# Side-chain choices in a nanobody designed against a bacterial archease

Target, a bacterial archease domain-containing protein: MKSYKILDHTADIGIEVCGKTKKEALANTVEAMFDLIADSENISVVQEKHLTITGADTADMLINLLREALYLFHADAWLCKRCEILELNDEKVAARVFGEPYAAKKHQLKMEIKAVTYHTLKIERVEKGWRARVIFDV

Starting nanobody (VHH): QVQLVESGGGLVQAGGSLRLSCAASGSDRPFITMGWYRQAPGKQRELVAAITIFLRTKYADSVKGRFTLSRDNAKNTVYLQMNSLKPEDTAVYYCNVKRGDSYWGQGTQVTVSS

Predicted starting complex, target first:
């Protein structure tokens, strides 16, 4: 008789996001993550925040950017509507994010994202631009 | 500055019920996680129940099926319905809310007599 039992795990959601440039793919991925959290139609641009992200490569910078943006929700209930990548080089991403604080009478929350994972994380050149693939723990 | 107002504690006979309430003020935005911890004399503080802004709940094994946690995001308030109370539930119950930092209530005594 085994001393343990294997449990099924089905709490992951993956997205695929494209952009014509690497900057657009990063920005579109941030925006897609927040659209999972709450309907983007109901988020207004009222505030702007600045993020500076470092990483070992583009994929590492992508996950660090997503984690920092997600932390705005976890720390302050802040919802991102739009993302603009100001600077992207081998070591750094500088971004502006636009949105507003969550308000119970305005925003309907959709999906809880607990974490952004490294599982099969990828951002790569494709024929029509760039493609990012990200899996979230939900 | 965040202030937590706890209510609903007291003395109750075994098998009885109590409803704890914790209203947070000093912030116009909801907390990401709200919940209750308890501490009996000589023991460490332990999680009783927590609920996220998405209404996902977590319960200690010892209270599952007897306690129900809910929250009202518009009122920034969390409620703990405690049914089928046992002497072992006797403790000081602390409201906890989290948004980046954690904030704690002063605690409310729950005493369950046999």

The site on the target combined a helix end and adjoining loop (Phe73 to Ala77) with a stretch from Pro101 to Lys114. It offered nonpolar surface around Ile37, Phe73, Leu109 and Met111, and acidic side chains at Asp76 and Glu112. Numbering is sequential along each chain and follows no antibody scheme.

All structures and effects described here were predicted by a model, and real binding may differ. Each candidate was built from, and compared with, the best design up to that point, called the working design.

## CDR1 and the nonpolar residues of CDR2

The first candidate carried I53T/G100D, and the predicted effect was strongly negative. Binder Ile53 had rested against target Phe73, Tyr102 and Leu109, while binder Gly100 grazed target His74 and Ala75. The candidate could not be placed reliably on the target. A smaller, polar threonine may have suited the nonpolar surface poorly, or aspartate may have crowded the helix end.

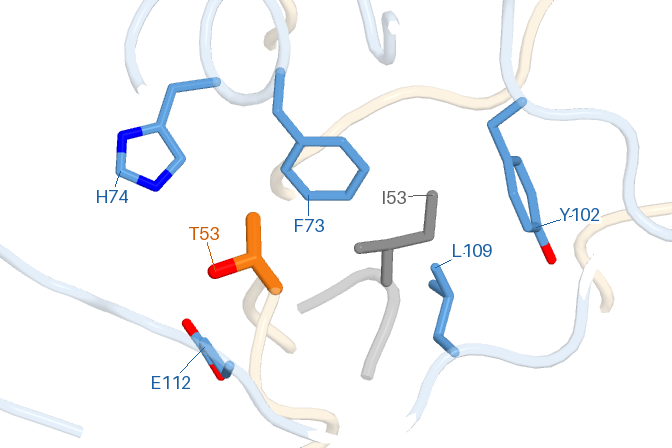
I53T laid onto the earlier design's pose, with the old side chain gray, the new one orange and target residues, including Phe73, Tyr102 and Leu109, blue. Here and below, any dashes link polar atoms that lie close in one sampled model; only those that persist from model to model count as bonds in the text.

P30V had a positive predicted effect and entered the working design. Valine lay against target Tyr102, as proline had. Elsewhere, binder Ile32 lost target Phe73, and binder Thr52 lost its packing and hydrogen bond with target Glu112. These contacts do not explain the gain, though removing proline's backbone constraint may have let CDR1 settle more favorably.

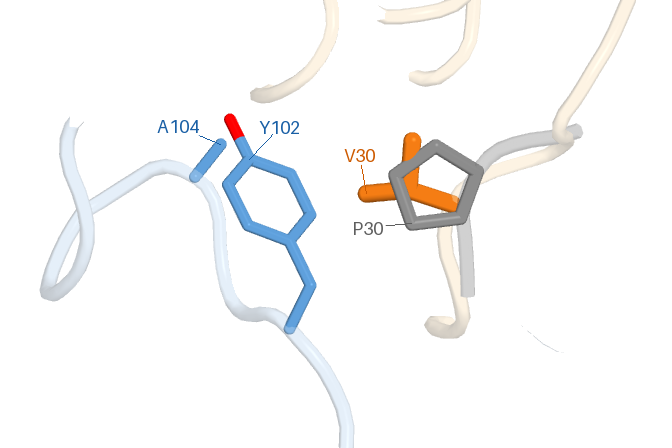
P30V beside target Tyr102 and Ala104.

For R29G/I32M, the prediction was negative. Binder Arg29 had formed a salt bridge with target Asp76, hydrogen-bonded to its backbone and leaned on target Pro101; glycine kept none of this. Binder Met32 added target Phe73 to isoleucine's contacts with His74 and Ala77, but binder Arg99 lost a salt bridge to target Asp76. The lost polar interactions plausibly outweighed any extra packing.

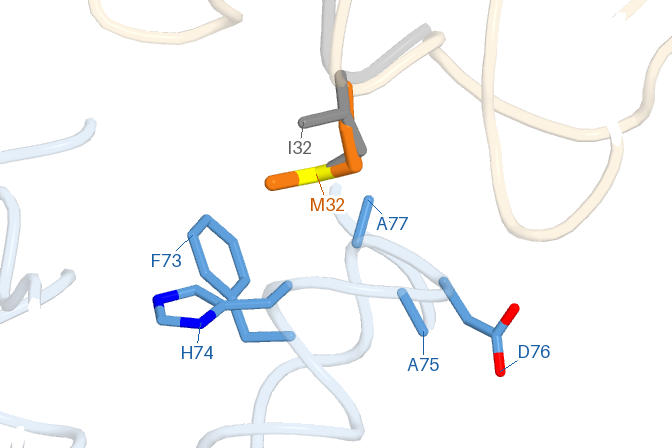
I32M with target residues Phe73 to Ala77.

F54I/G100D produced a large negative effect in the model, leaving no dependable pose. In the working design, binder Phe54 covered target Phe73, Leu109, Met111 and Glu112, and binder Gly100 shared a backbone hydrogen bond with target Ala75. Isoleucine lacks a broad ring, and aspartate would bring negative charge toward target Asp76, so either could have been responsible.

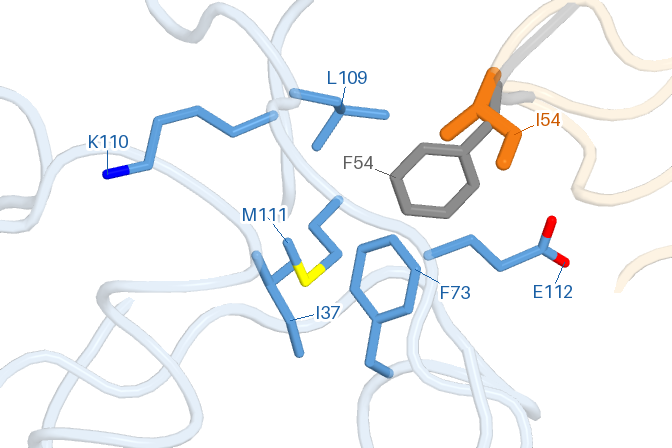
F54I laid onto the earlier design's pose, among target Ile37, Phe73, Leu109 and Met111.

With F54R alone, the predicted effect was again strongly negative, and the binding pose became uncertain. This isolated position 54 as sensitive. Arginine is large, but its charge is costly to bury, which probably made it a poor substitute for a ring against target Phe73, Leu109 and Met111.

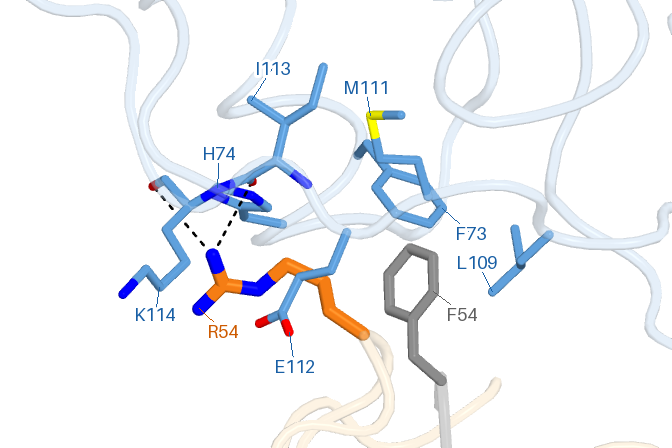
F54R with target Phe73, His74, Leu109, Met111 and Glu112.

## Around target Asp76 and Glu112

The predicted effect of R29L/R56A was negative. Binder Leu29 retained none of arginine's hold on target Asp76 and Pro101. Binder Ala56 gave up a salt bridge with target Glu112, although it also removed a positive charge near target Lys114. Binder Arg99 exchanged its salt bridge with target Asp76 for a hydrogen bond to that residue's backbone. Losing charge pairing at both acids was a likely cost.

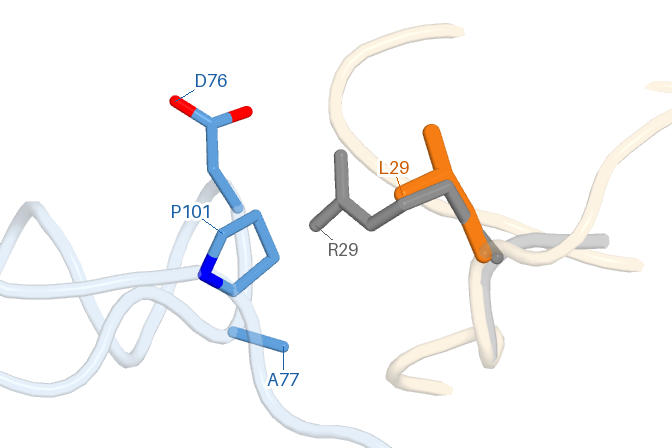
R29L near target Asp76, Ala77 and Pro101.

I32P/R56Y also came out negative in the prediction. Binder Pro32 kept target His74 and Ala77 and added Asp76, while binder Phe54 reached target Ile37. However, binder Tyr56 only brushed target Glu112 and Lys114, and the salt bridges from binder positions 56 and 99 disappeared. Additional packing apparently did not compensate.

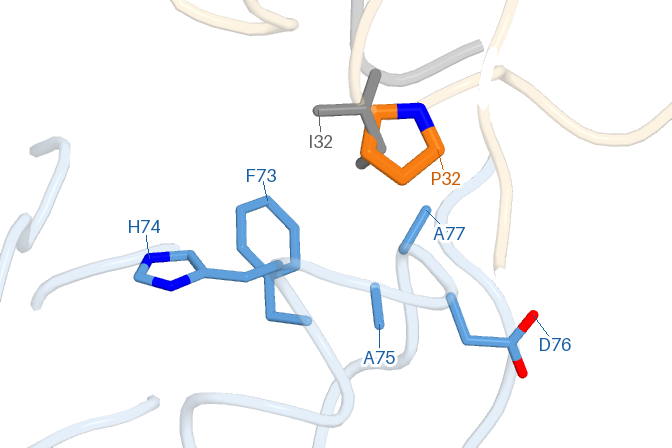
I32P beside target His74, Asp76 and Ala77.

## CDR1 and CDR3 at the helix end

I32A/R99L gave a positive predicted effect, and both mutations were carried forward. Binder Ala32 met target Ala75 in place of His74 and Ala77. Binder Leu99 still lay against target Asp76, although that acid lost its salt bridges to binder positions 99 and 29. Meanwhile CDR2 gained packing: Ile53 with target Ala77, Phe54 with target Ile37, and Arg56 with target Glu112. Smaller side chains at the helix end may have let this loop seat more closely, a benefit apparently worth the lost salt bridges.

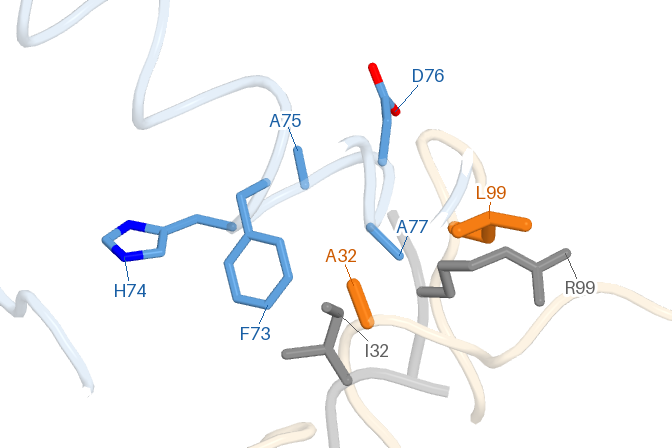
I32A/R99L with target residues Phe73 to Ala77.

The next candidate, A32M/L99R, was strongly negative in the model. Binder Met32 spread over target Phe73, His74 and Ala77, and binder Arg99 touched target Asp76 without recovering a salt bridge. The recently gained CDR2 contacts vanished, consistent with bulk at the helix end disturbing the fit elsewhere.

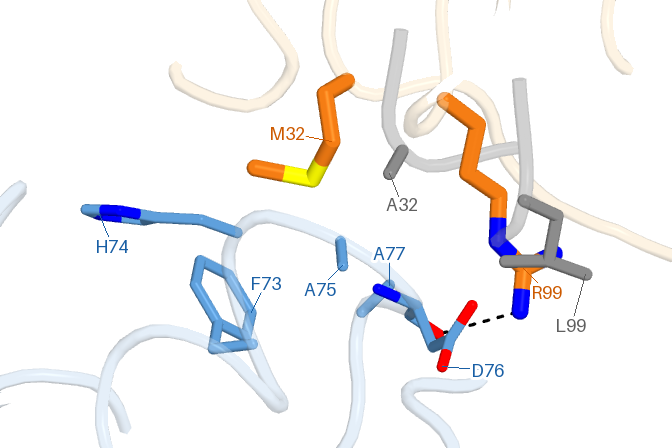
A32M/L99R with target residues Phe73 to Ala77.

A large negative effect was also predicted for V30P/L99R. Binder Val30 had contacted target Tyr102, and binder Leu99 target Asp76, but restoring both starting residues left no trustworthy pose. Since the starting design had docked with both, their effect seemed to depend on the accompanying alanine at binder position 32.

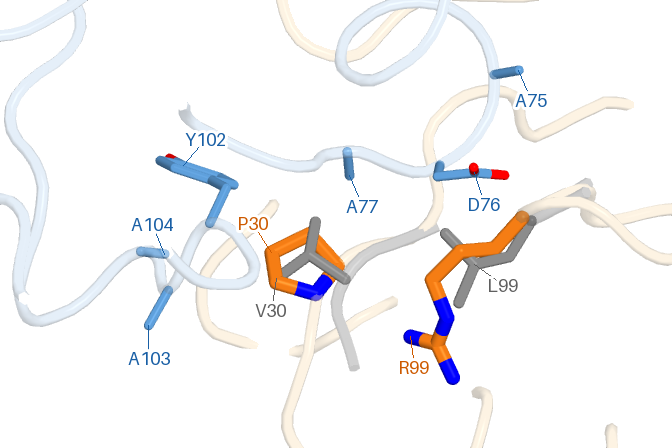
V30P/L99R with target Ala75 to Ala77 and Tyr102 to Ala104.

## The rim and center of the interface

For T33Y/L55G, the predicted effect was positive, and the pair joined the working design. Neither original residue had made a persistent contact; binder Tyr33 now just grazed target His74, and binder Gly55 remained unengaged. Hydrogen bonds appeared elsewhere, from binder Thr52 to target Glu112 and from binder framework residue Asn73 to target Tyr102. The benefit was probably indirect, perhaps through glycine easing the CDR2 turn, but neither mutation was tested alone.

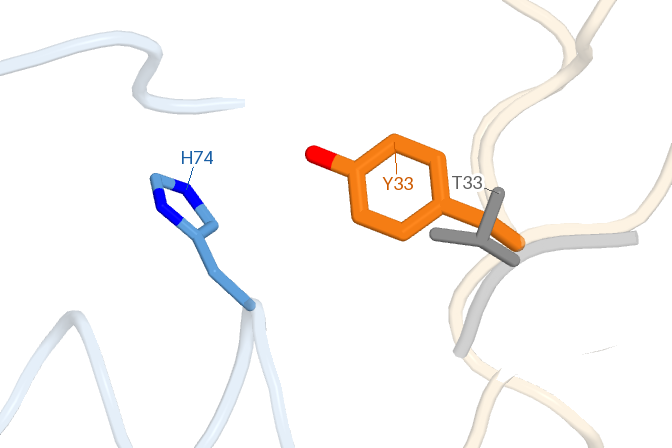
T33Y beside target His74.

L99R by itself had a strongly negative predicted effect. Both side chains rested on target Asp76, and the hydrogen bond from binder Asn73 to target Tyr102 was lost. That change hardly explains so large an effect. Arginine formed no salt bridge here, so it may have paid for partly burying its charge without compensation.

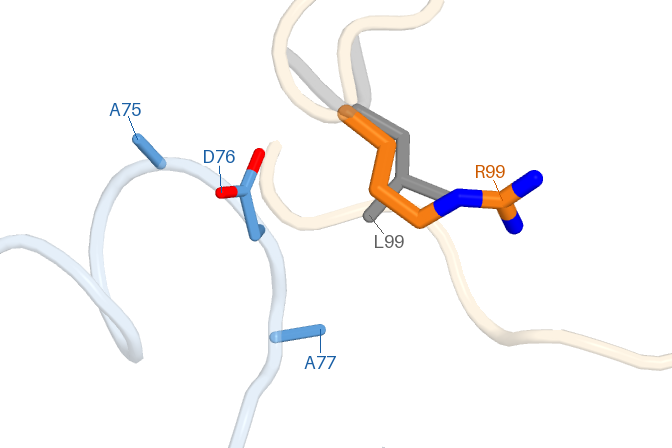
L99R near target Ala75, Asp76 and Ala77.

The single reversion A32I was negative in the prediction. Binder Ala32 had by now only skimmed the helix end, whereas isoleucine pressed against target Phe73, His74 and Ala77. Yet binder Thr52 lost its hydrogen bond to target Glu112, binder Arg56 its packing on that residue, and binder Ile53 its contact with target Ala77. More contact at position 32 appeared to come at the expense of CDR2.

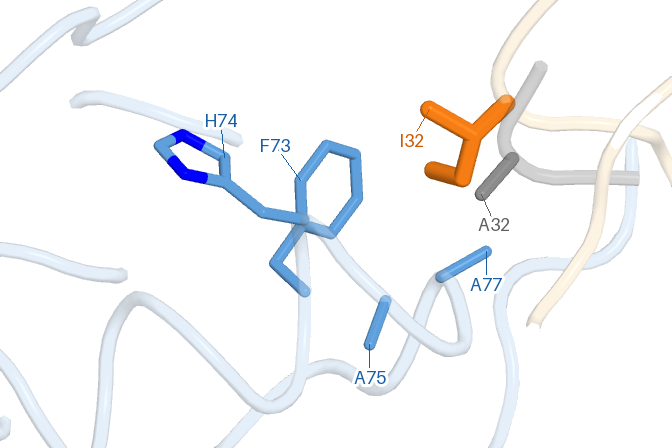
A32I with target Phe73, His74, Ala75 and Ala77.

The predicted effect of K98R was essentially neutral, and the working design kept lysine. Neither side chain engaged the target steadily, which fitted a tolerated exchange of positive residues. Binder Ile53 lost target Leu109 and binder Asn73 lost its hydrogen bond to target Tyr102, suggesting that neither contact was decisive.

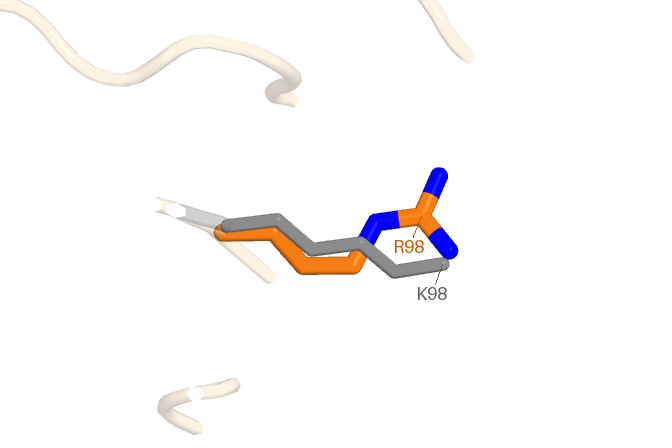
K98R, with no target residue close enough to be drawn.

For R29L/F54L, the model gave a strongly negative effect and no reliable placement. Binder Arg29 had bonded to the backbone of target Asp76 and touched Pro101, while binder Phe54 had spanned target Ile37, Phe73, Leu109, Met111 and Glu112. Leucine may have been too small to replace the ring, although the loss of Arg29 could also have contributed.

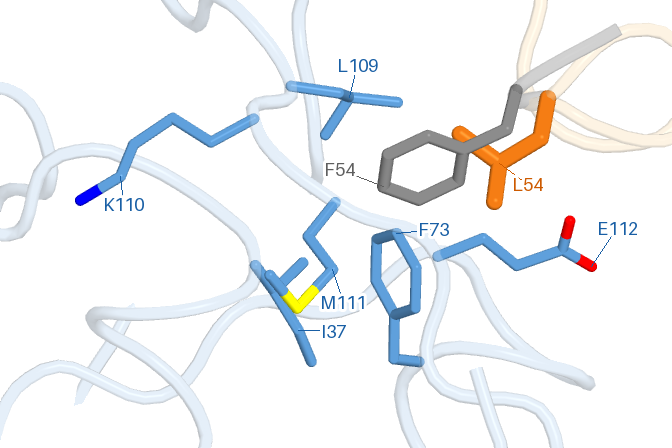
F54L among target Ile37, Phe73, Leu109, Met111 and Glu112.

## What the target wants from a binder

The best design overall carried P30V/I32A/T33Y/L55G/R99L. Relative to the start, the predicted effect was strongly positive, and the interface was modelled with confidence.

Final nanobody: QVQLVESGGGLVQAGGSLRLSCAASGSDRVFAYMGWYRQAPGKQRELVAAITIFGRTKYADSVKGRFTLSRDNAKNTVYLQMNSLKPEDTAVYYCNVKLGDSYWGQGTQVTVSS

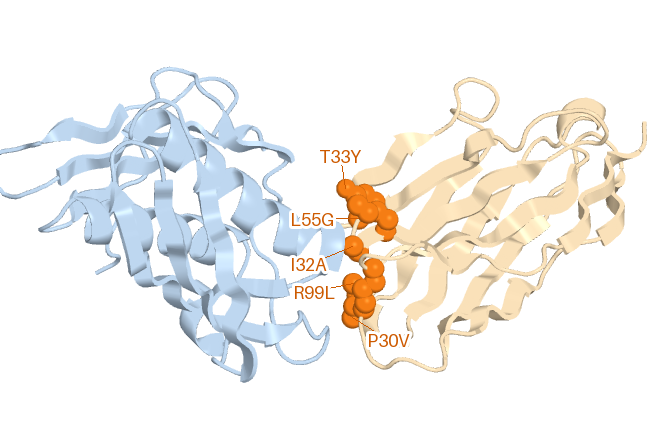
The final complex, with the target pale blue, the binder pale orange and side chains that differ from the start as orange spheres.

The predictions favored a nonpolar CDR2 center, with binder Ile53 and aromatic Phe54 covering the surface around target Phe73 and Leu109. Polar contacts surrounded it: binder Thr52 and Arg56 engaged target Glu112, while binder Arg29 and Gly100 bonded to the target backbone at the helix end. Single mutations supported valine at binder position 30, small alanine at 32 and uncharged leucine at 99; Tyr33 and Gly55 were supported only as a pair.

The predictions argued against arginine at binder position 54, and against arginine at 99 once Ala32 was present. Replacing Arg29, Ile53 or Arg56, or putting aspartate at 100, was also disfavored, though only in combinations. Overall, the model preferred side chains at the helix end that left CDR2 well seated, even when larger ones made more local contact.